# Fitting a minibinder to a charged propeller surface

How does a small helical protein grip a surface made largely of polar loops? This site on the beta-propeller repeat TECPR protein from Actinomycetes mixes arginines and aspartates with small residues and offers little hydrophobic surface. A binder has to accommodate both charges and repay the cost of displacing water.

Target sequence: MATWRQISGGLVRISAGSRTNVWGVNSAGNIYRYTNNDANPWVQVPGALTDIGAAADGTVWGVNSAGNIYRYTGDQESGHWKQISGGLKAISAGSRTLVWGTNAGGNIYRYANNDASPWAQIPGALTDIGAGVDGTVWGVNSAGNIYRYTGDLPG

Starting minibinder, 83 residues: SFRSLSLEERTDIMYDLFEAAVRNLLSGNSEGAESAINQLADRARVVDKRTAFNVADSLAYLTRDSSDDVQRAAARFVSEANQ

Modelled complex:
């Protein structure tokens, strides 16, 4: 029989890349990382985001209310976040190299592993997307239709 | 040499090795997975501590039903990453 355990706190978006890389944002846009301790489960990370994607390898990306895109650079760096060019509304990370997102228009983008030219557009229209560590990608559109990515690449 | 690279460059190699480990696990290549995990373990003490911890914990979980050699490599990596 499946069961759930309630963890204290309050979030409106959450992403679990692994049992130890869990991040979320609350309704005010405050950012929280799981501490691996249910008695004191969240530490606040500086910044403000409206969506967040946490990957199995510790990679974290997020987007803010203006659509700006950020990659987490660590707790010891003064900035904590590096801005990556482009504009997205929803974002999901499966690994360091497997990052997908959608913009407010529903356009779909995959990270190209190059911060100077970071996004390759994928055909279609989605409002949310989920990327797994194995390359699996699923998404939904504004009508609630569900899609799974079947291309390794065109060709 | 690995030690002459910056901390950021050394840590980037950890991400590459993690991806190699995962690809080998998914394709059933236990020898390749073991090799990648041992390379991670060899480097765990001289990279970003948060990265080493997260990668090691994820691989411990992902390898829990793998061969004894792969599980042993993952356990060594966990030990190194927590030093």
């Amino acid at each position: 029989m499946a069961t759930w355990r309630q963890i204290s706190g309050g979030l409106v978006r959450i992403s679990a890349g692994s049992r130890t890389n869990v991040w979320g944002v609350n309704s005010a846009g405050n950012i929280y990382r799981y501490t691996n301790n249910d008695a004191n489960p969240w530490v606040q990370v500086p910044g403000a985001l409206t969506d967040i994607g946490a990957a199995a390898d510790g990679t974290v990306w997020g987007v803010n209310s203006a659509g700006n895109i950020y990659r987490y650079t660590g707790d010891q760096e003064s900035g904590h976040w590096k801005q990556i060019s482009g504009g997205l509304k929803a974002i999901s990370a499966g690994s360091r190299t497997l990052v997908w997102g959608t913009n407010a228009g529903g356009n779909i983008y995959r990270y190209a592993n190059n911060d100077a030219s970071p996004w390759a557009q994928i055909p279609g229209a989605l409002t949310d997307i989920g990327a797994g560590v194995d390359g699996t990608v699923w998404g939904v559109n504004s009508a609630g239709n569900i899609y799974r990515y079947t291309g390794d690449l065109p060709g | 040499s690995f030690r002459s690279l910056s901390l950021e460059e050394r840590t980037d190699i950890m991400y590459d090795l993690f991806e190699a480990a995962v690809r080998n696990l998914l394709s059933g290549n236990s020898e390749g997975a073991e090799s990648a995990i041992n390379q991670l373990a060899d480097r765990a003490r001289v990279v970003d501590k948060r990265t080493a911890f997260n990668v090691a914990d994820s691989l411990a979980y992902l390898t829990r039903d793998s061969s004894d050699d792969v599980q042993r490599a993952a356990a060594r990596f966990v030990s190194e990453a927590n030093q």

All structures and outcomes here are computed predictions, untested by experiment. Each step mutates the binder and is compared with the baseline, the best design so far. Mutations carry forward only when a variant becomes the baseline.

## 1. Y15E

Binder Tyr15, in helix 1, rests against target Asp57 and Arg96. How does predicted affinity change with Y15E?

Predicted affinity falls. No reliable bound structure emerges, but the mutation plausibly removes useful ring packing and brings a negative charge toward target Asp57.

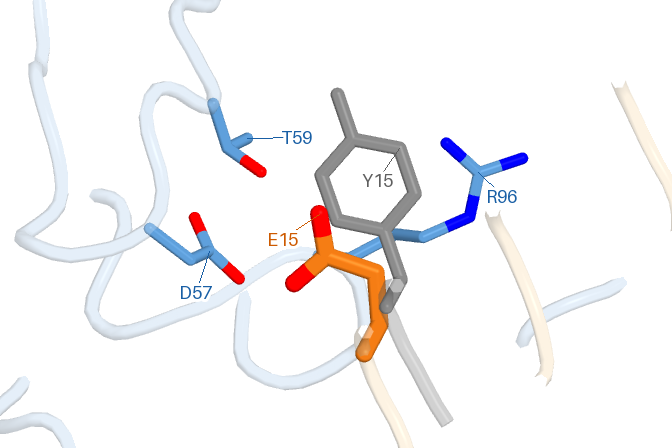
Y15E with target Asp57, Thr59 and Arg96, showing the old side chain in gray, the new one in orange and target residues in blue. Each close-up shows one of several predicted models, with close polar atoms joined by dashes; the description keeps to bonds found in a majority of the models.

## 2. F18V+E19V

In helix 1, binder Phe18 contacts target Ala56, Asp57 and Val133, while binder Glu19 hydrogen-bonds to target Thr97. Does F18V+E19V reduce predicted binding?

Yes, it reduces it, and the binder cannot be placed with confidence. Valine is short and a poor helix former, so reach or helix stability may suffer. Neither mutation can be blamed alone.

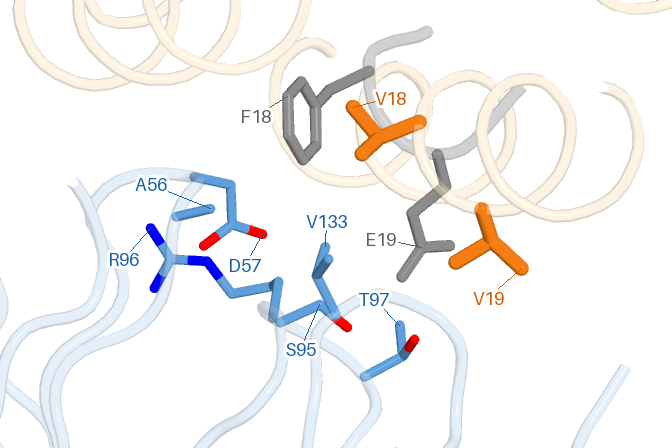
F18V+E19V with target Ala56, Asp57, Thr97 and Val133.

## 3. S58Y

Binder Ser58, in helix 3, hydrogen-bonds to the backbone of target Ala56. If the S58Y variant were made, would it be expected to lose grip?

No, its predicted grip stays about the same. The tyrosine lies against target Ala56, and this packing may offset the lost hydrogen bond.

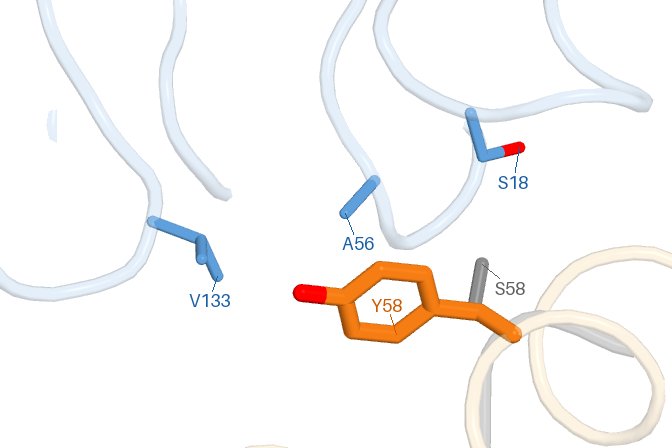
S58Y with target Ser18, Ala56 and Val133.

## 4. D12I+R50H+N54L

Binder Asp12, in helix 1, forms a salt bridge with target Arg96. In helix 3, binder Arg50 hydrogen-bonds to target Asn21 and Gly58, and binder Asn54 to target Thr20. What is the predicted binding outcome of D12I+R50H+N54L?

Predicted binding is impaired, with no dependable model of the complex. Disturbing several polar contacts together may be too costly, but the individual effects are unresolved.

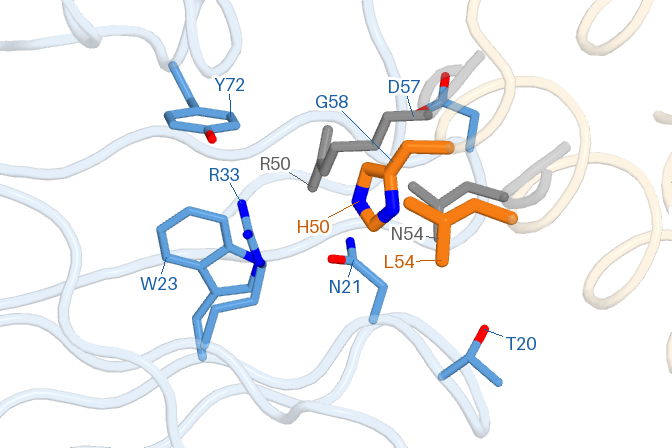
R50H and N54L with target Thr20, Asn21, Arg33 and Gly58.

## 5. E19Q+V55T

Binder Glu19 bonds to target Thr97, and binder Val55, in helix 3, touches target Asp57. Does E19Q+V55T undermine what the baseline does well?

No, it keeps pace in the predictions. The glutamine hydrogen-bonds to target Ser95 instead, and the threonine still touches target Asp57. Both mutations roughly preserve shape, which probably explains the tolerance.

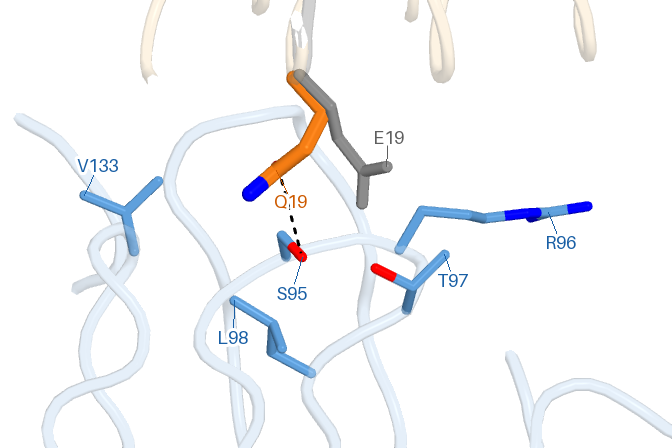
E19Q with target Ser95, Arg96 and Thr97.

## 6. N54I

Binder Asn54 hydrogen-bonds to target Thr20 and lies against target Gly58. What happens to predicted affinity with N54I?

Predicted affinity rises sharply, and this variant becomes the baseline. The isoleucine nestles among target Thr20, Asn21, Asp57 and Gly58. Even polar residues have carbon surfaces, and covering them seems to be worth more here than the hydrogen bond. Leucine in step 4 came with other mutations, so its own fit is unknown.

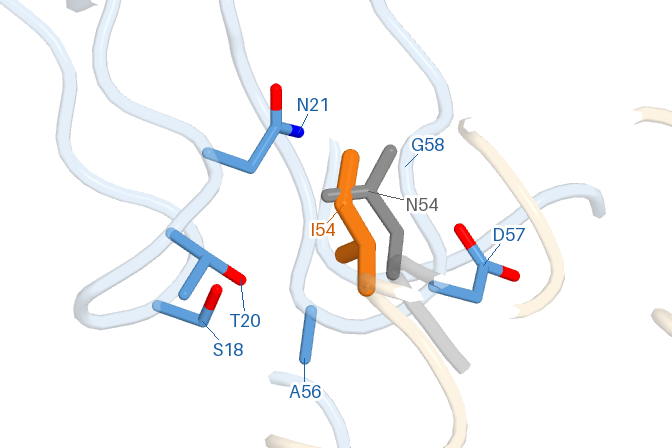
N54I with target Thr20, Asn21, Asp57 and Gly58.

## 7. E8K+Y61V

Binder Glu8, in helix 1, has no lasting target contact, and binder Tyr61, in helix 3, grazes target Arg19. Does E8K+Y61V reduce predicted binding?

No, predicted binding holds. The valine packs against target Arg19, while the lysine sits near the similarly charged target Arg96. These effects may be small or may cancel.

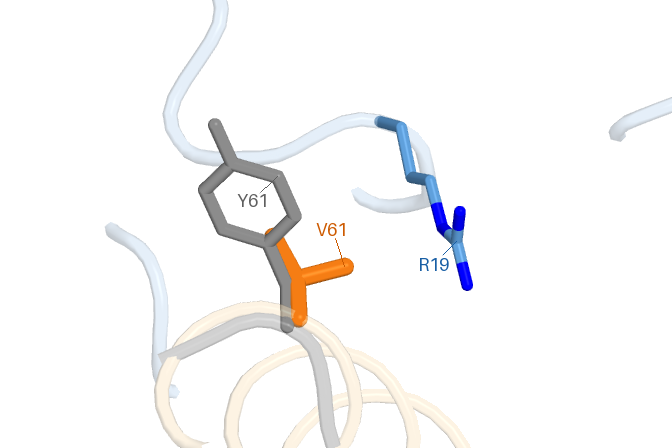
Y61V with target Arg19.

## 8. D16Q+V22F+R50Y

In helix 1, binder Asp16 lacks a steady partner and binder Val22 brushes target Val133. Binder Arg50 bonds to target Asn21 and the Gly58 backbone, and lies along target Arg33 and Tyr72. Would D16Q+V22F+R50Y be expected to lose grip?

Yes, its predicted grip loosens greatly. The glutamine stays unengaged, the phenylalanine meets target Val133 and Asp134, and the tyrosine hydrogen-bonds to target Asn21 and Trp23. These gains may be outweighed by losing the Gly58 bond and some of binder Glu19's hydrogen bonds, though no mutation is isolated.

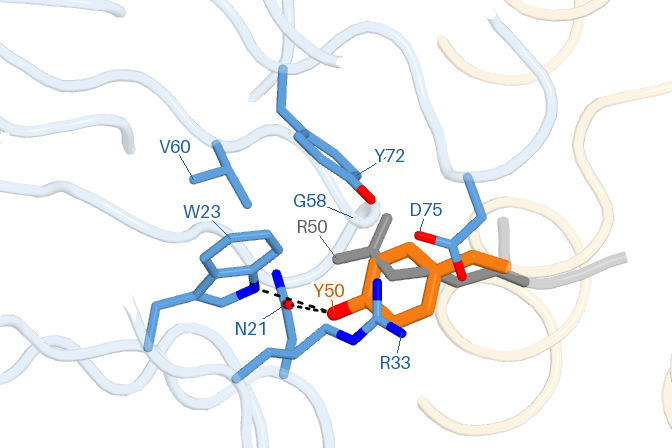
R50Y with target Asn21, Trp23, Arg33 and Tyr72.

## 9. D16S+F53L

Binder Asp16 makes no regular contact, while binder Phe53, in helix 3, leans on target Thr20. How does D16S+F53L fare?

Predicted binding is essentially unchanged. Neither new side chain consistently reaches the target, suggesting that the ring's contact is dispensable.

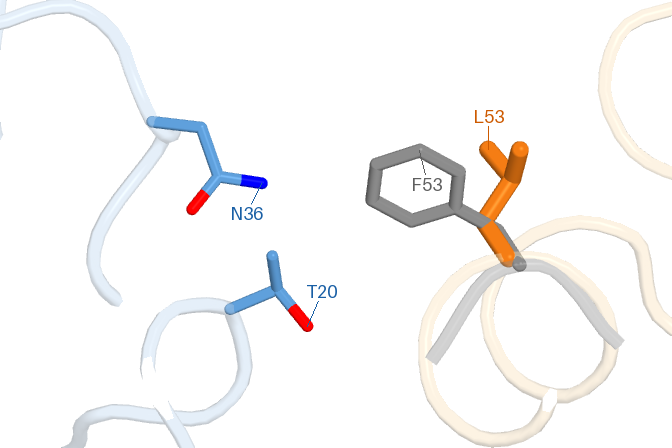
F53L with target Thr20 and Asn36.

## 10. R50D

Binder Arg50 reaches target Asn21, Gly58 and Tyr72, but also lies against the positive target Arg33. Does R50D undermine the baseline's strengths?

Yes, it severely undermines predicted binding. The aspartate only skims target Arg33, and the arginine's hydrogen bonds disappear, as do some of binder Glu19's. Reach and hydrogen-bond donation apparently matter more here than offering an opposite charge.

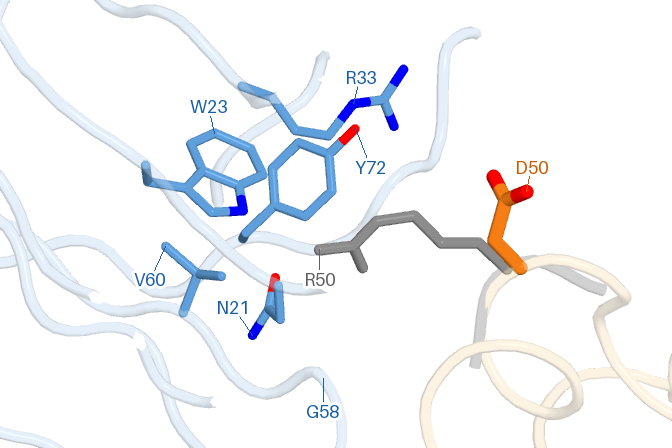
R50D with target Asn21, Arg33, Gly58 and Tyr72.

## 11. D57N

The binder's own Asp57, in helix 3, forms a salt bridge with target Arg19 and touches target Thr20. How does predicted affinity respond to D57N?

Predicted affinity falls steeply. The asparagine keeps only the contact with target Thr20, and the binder shifts position. Because the mutation removes charge while preserving size, the salt bridge is probably an anchor.

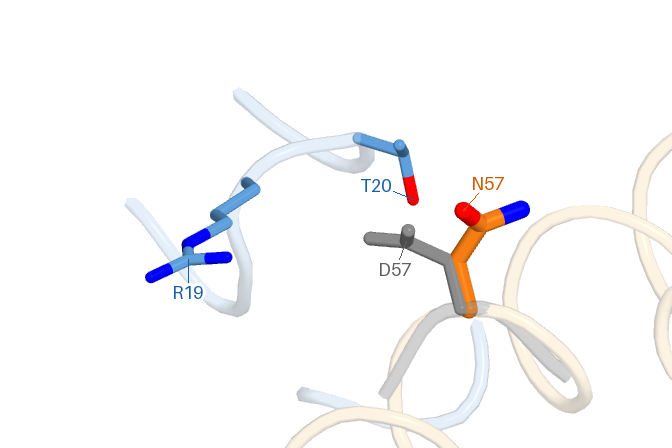
D57N with target Arg19 and Thr20.

## 12. F53K

Binder Phe53 rests on target Thr20. Does F53K reduce predicted binding?

Yes, it reduces it. The lysine finds no stable partner, and binder Glu19 loses some hydrogen bonds. Leucine gives up the same target Thr20 contact without penalty in step 9, so the likelier cause is added positive charge or lost hydrophobic character.

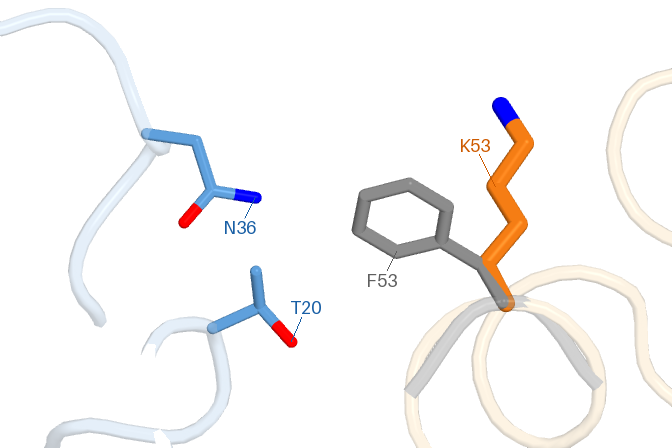
F53K with target Thr20 and Asn36.

## 13. Y15H+F53L+I54S

Binder Tyr15 touches target Asp57 and Arg96, binder Phe53 touches target Thr20, and binder Ile54 sits among target Thr20, Asn21, Asp57 and Gly58. If made, would Y15H+F53L+I54S be expected to lose grip?

Yes, its predicted grip loosens. The histidine retains both neighbours and hydrogen-bonds to target Asp57, the leucine loses contact, and the serine bonds to the target backbone at Ala56 and Gly58. Lost isoleucine packing would fit step 6, but Y15H may contribute too.

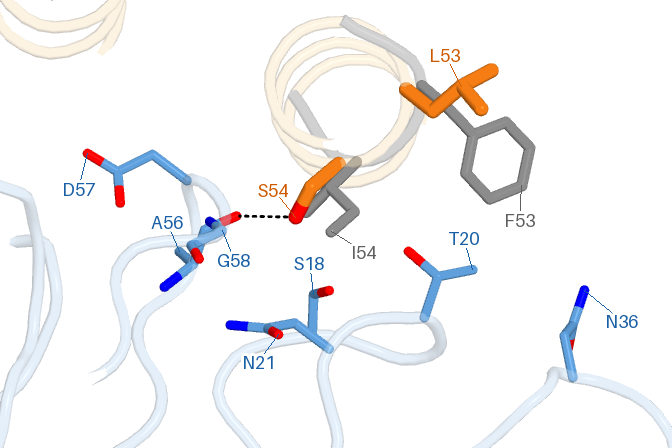
F53L and I54S with target Thr20, Asn21, Ala56 and Gly58.

## 14. R50T+D57E

Binder Arg50 bonds to target Asn21 and Gly58, and binder Asp57 pairs with target Arg19. What binding outcome is predicted for R50T+D57E?

Predicted binding is badly impaired. The threonine makes no lasting contact, and the glutamate touches target Thr20 without forming the salt bridge. Negative charge alone may not secure that bridge, although losing the arginine could itself explain the drop.

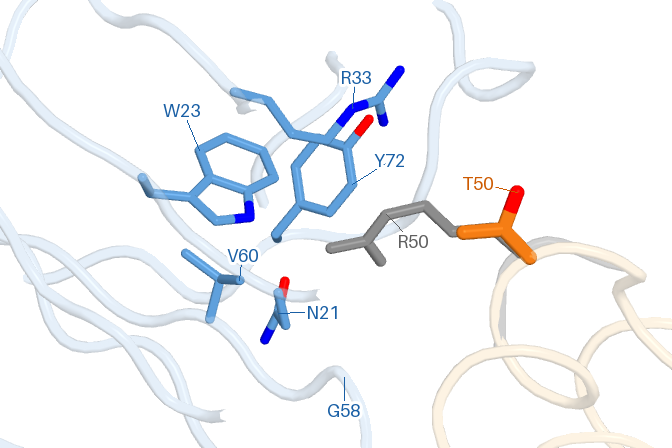
R50T with target Asn21, Arg33, Gly58 and Tyr72.

## 15. E19T+R50T+D57Q

Binder Glu19 bonds to target Ser95 and Thr97, binder Arg50 to target Asn21 and Gly58, and binder Asp57 pairs with target Arg19. Does E19T+R50T+D57Q undermine the baseline?

Yes, predicted binding suffers greatly, and no trustworthy bound arrangement appears. The result fits the earlier losses at binder positions 50 and 57, leaving the effect of E19T unknown.

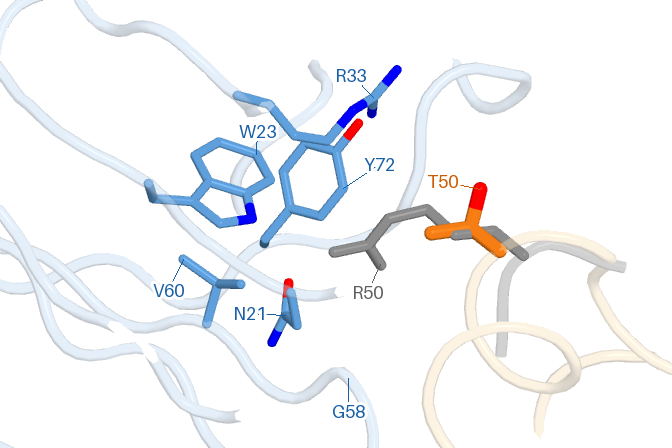
R50T, with the variant laid onto the baseline's pose, beside target Asn21, Arg33 and Tyr72.

## 16. D12M+S58A

In this baseline, binder Asp12 only grazes target Arg96, while binder Ser58 touches target Ala56 and bonds to its backbone. How does D12M+S58A change predicted affinity?

Predicted affinity falls sharply. Both new residues make only glancing contact, the binder shifts, and its Phe18 leaves target Ala56. Alanine can neither hydrogen-bond like serine nor supply bulk like the tyrosine of step 3, which may matter, but D12M could share responsibility.

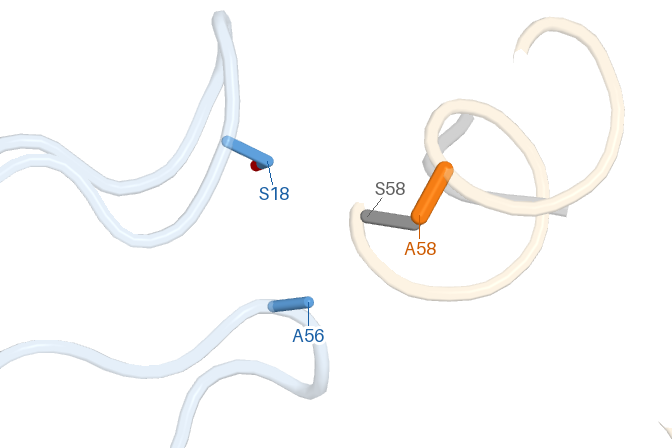
S58A with target Ser18 and Ala56.

## 17. E8K+T51L+Y61V

Binder Glu8 has no steady partner. In helix 3, binder Thr51 and Tyr61 scarcely reach target Asp57 and Arg19, respectively. Does E8K+T51L+Y61V reduce predicted binding?

No, it increases it, and all three mutations join the baseline. The leucine packs against target Asp75, the lysine meets target Gln76, and the valine brushes target Arg19. Binder Leu7 and Thr11 also reach target Gln76, and binder Tyr15 bonds to target Asp75, although binder Arg50 loses its bond to target Gly58.

Since E8K+Y61V is neutral in step 7, T51L appears to make the difference, perhaps by engaging this target loop.

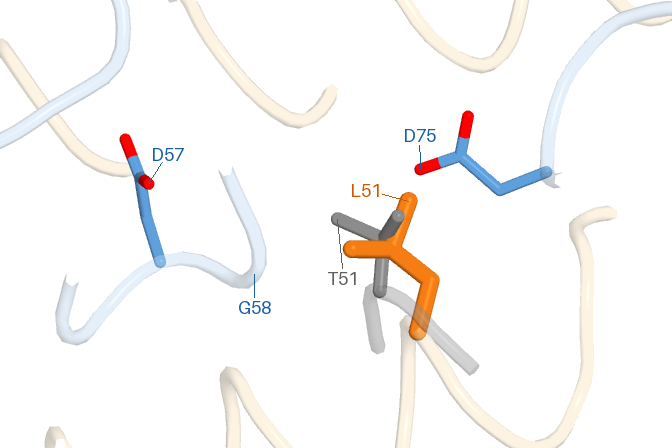
T51L with target Asp57, Gly58 and Asp75.

## 18. D48Y+V55Q

Binder Asp48, in a loop, touches target Asp75, and binder Val55 touches target Asp57. Would D48Y+V55Q be expected to lose grip?

No, its predicted grip tightens greatly, and it becomes the baseline. The tyrosine spreads across target Asp75, Gln76 and Glu77, while the glutamine adds a hydrogen bond to the backbone of target Asp57. Binder Thr11 also bonds to the backbone of target Asp75. Replacing an acid beside an acidic loop and gaining backbone bonds could both help, so neither mutation gets sole credit.

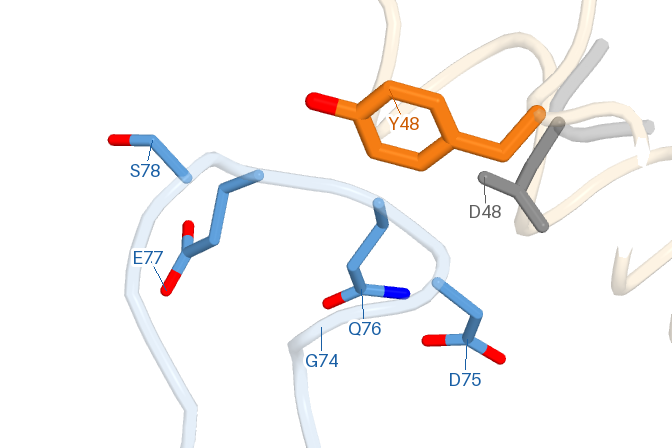
D48Y with the target loop from Gly74 to Ser78.

## 19. L7M+E19L

In helix 1, binder Leu7 contacts target Gln76 and binder Glu19 bonds to target Thr97. Does L7M+E19L undermine what the baseline does well?

Yes, it weakens predicted binding. The methionine loses contact, the leucine hardly reaches target Thr97, and binder Thr11 loses its backbone bond. A new bond from binder Arg23 to the backbone of target Gly155 apparently cannot compensate. Either mutation could be responsible.

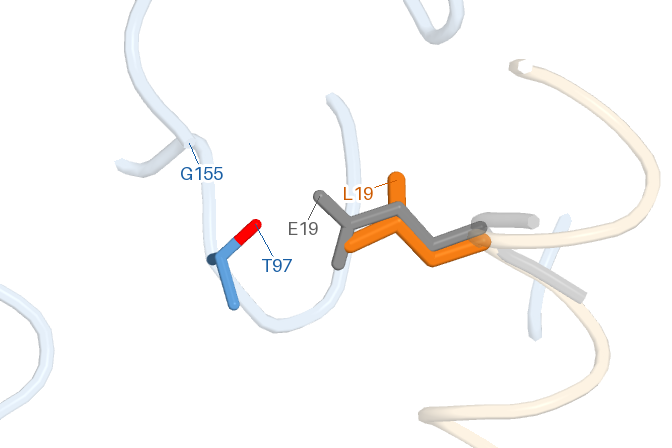
E19L with target Thr97 and Gly155.

## What this target wants from a binder

The best design comes from step 18. It carries E8K+D48Y+T51L+N54I+V55Q+Y61V, has a confidently modelled interface, and is predicted to bind far better than the start.

Final sequence: SFRSLSLKERTDIMYDLFEAAVRNLLSGNSEGAESAINQLADRARVVYKRLAFIQADSLAVLTRDSSDDVQRAAARFVSEANQ

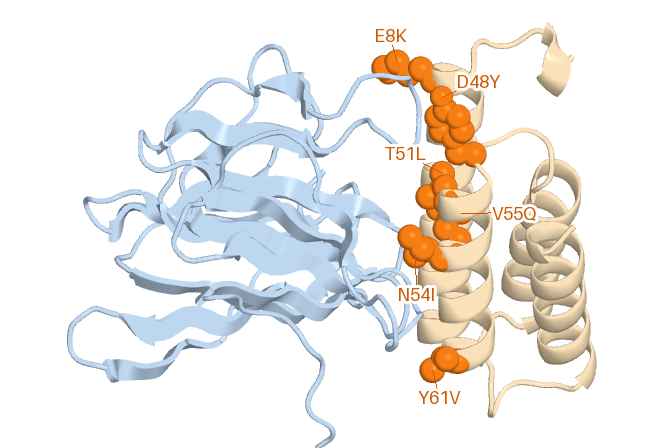
The final complex, with the target pale blue, the binder pale orange and side chains that differ from the start as orange spheres.

The predictions favor hydrophobic packing against polar surfaces: binder Ile54 on target Thr20 and Asn21, and binder Leu51 on target Asp75. They also favor binder Tyr48 and Gln55 together, covering the acidic loop and bonding to the target backbone.

Around these, they favor keeping binder Asp57 paired with target Arg19, and the long binder Arg50 despite its positive neighbour. Binder Tyr15 supplies aromatic packing. Less direct evidence supports an aromatic Phe18, a long polar residue at 19, and a hydrogen bond or bulk at 58. Binder positions 8 and 61 appear more forgiving.

The predictions argue against neutralizing binder position 57, shortening 50, or placing glutamate at 15 or lysine at 53. Extra hydrogen bonds and opposite charges are no guarantee of better predicted binding when they come at the cost of reach and packing.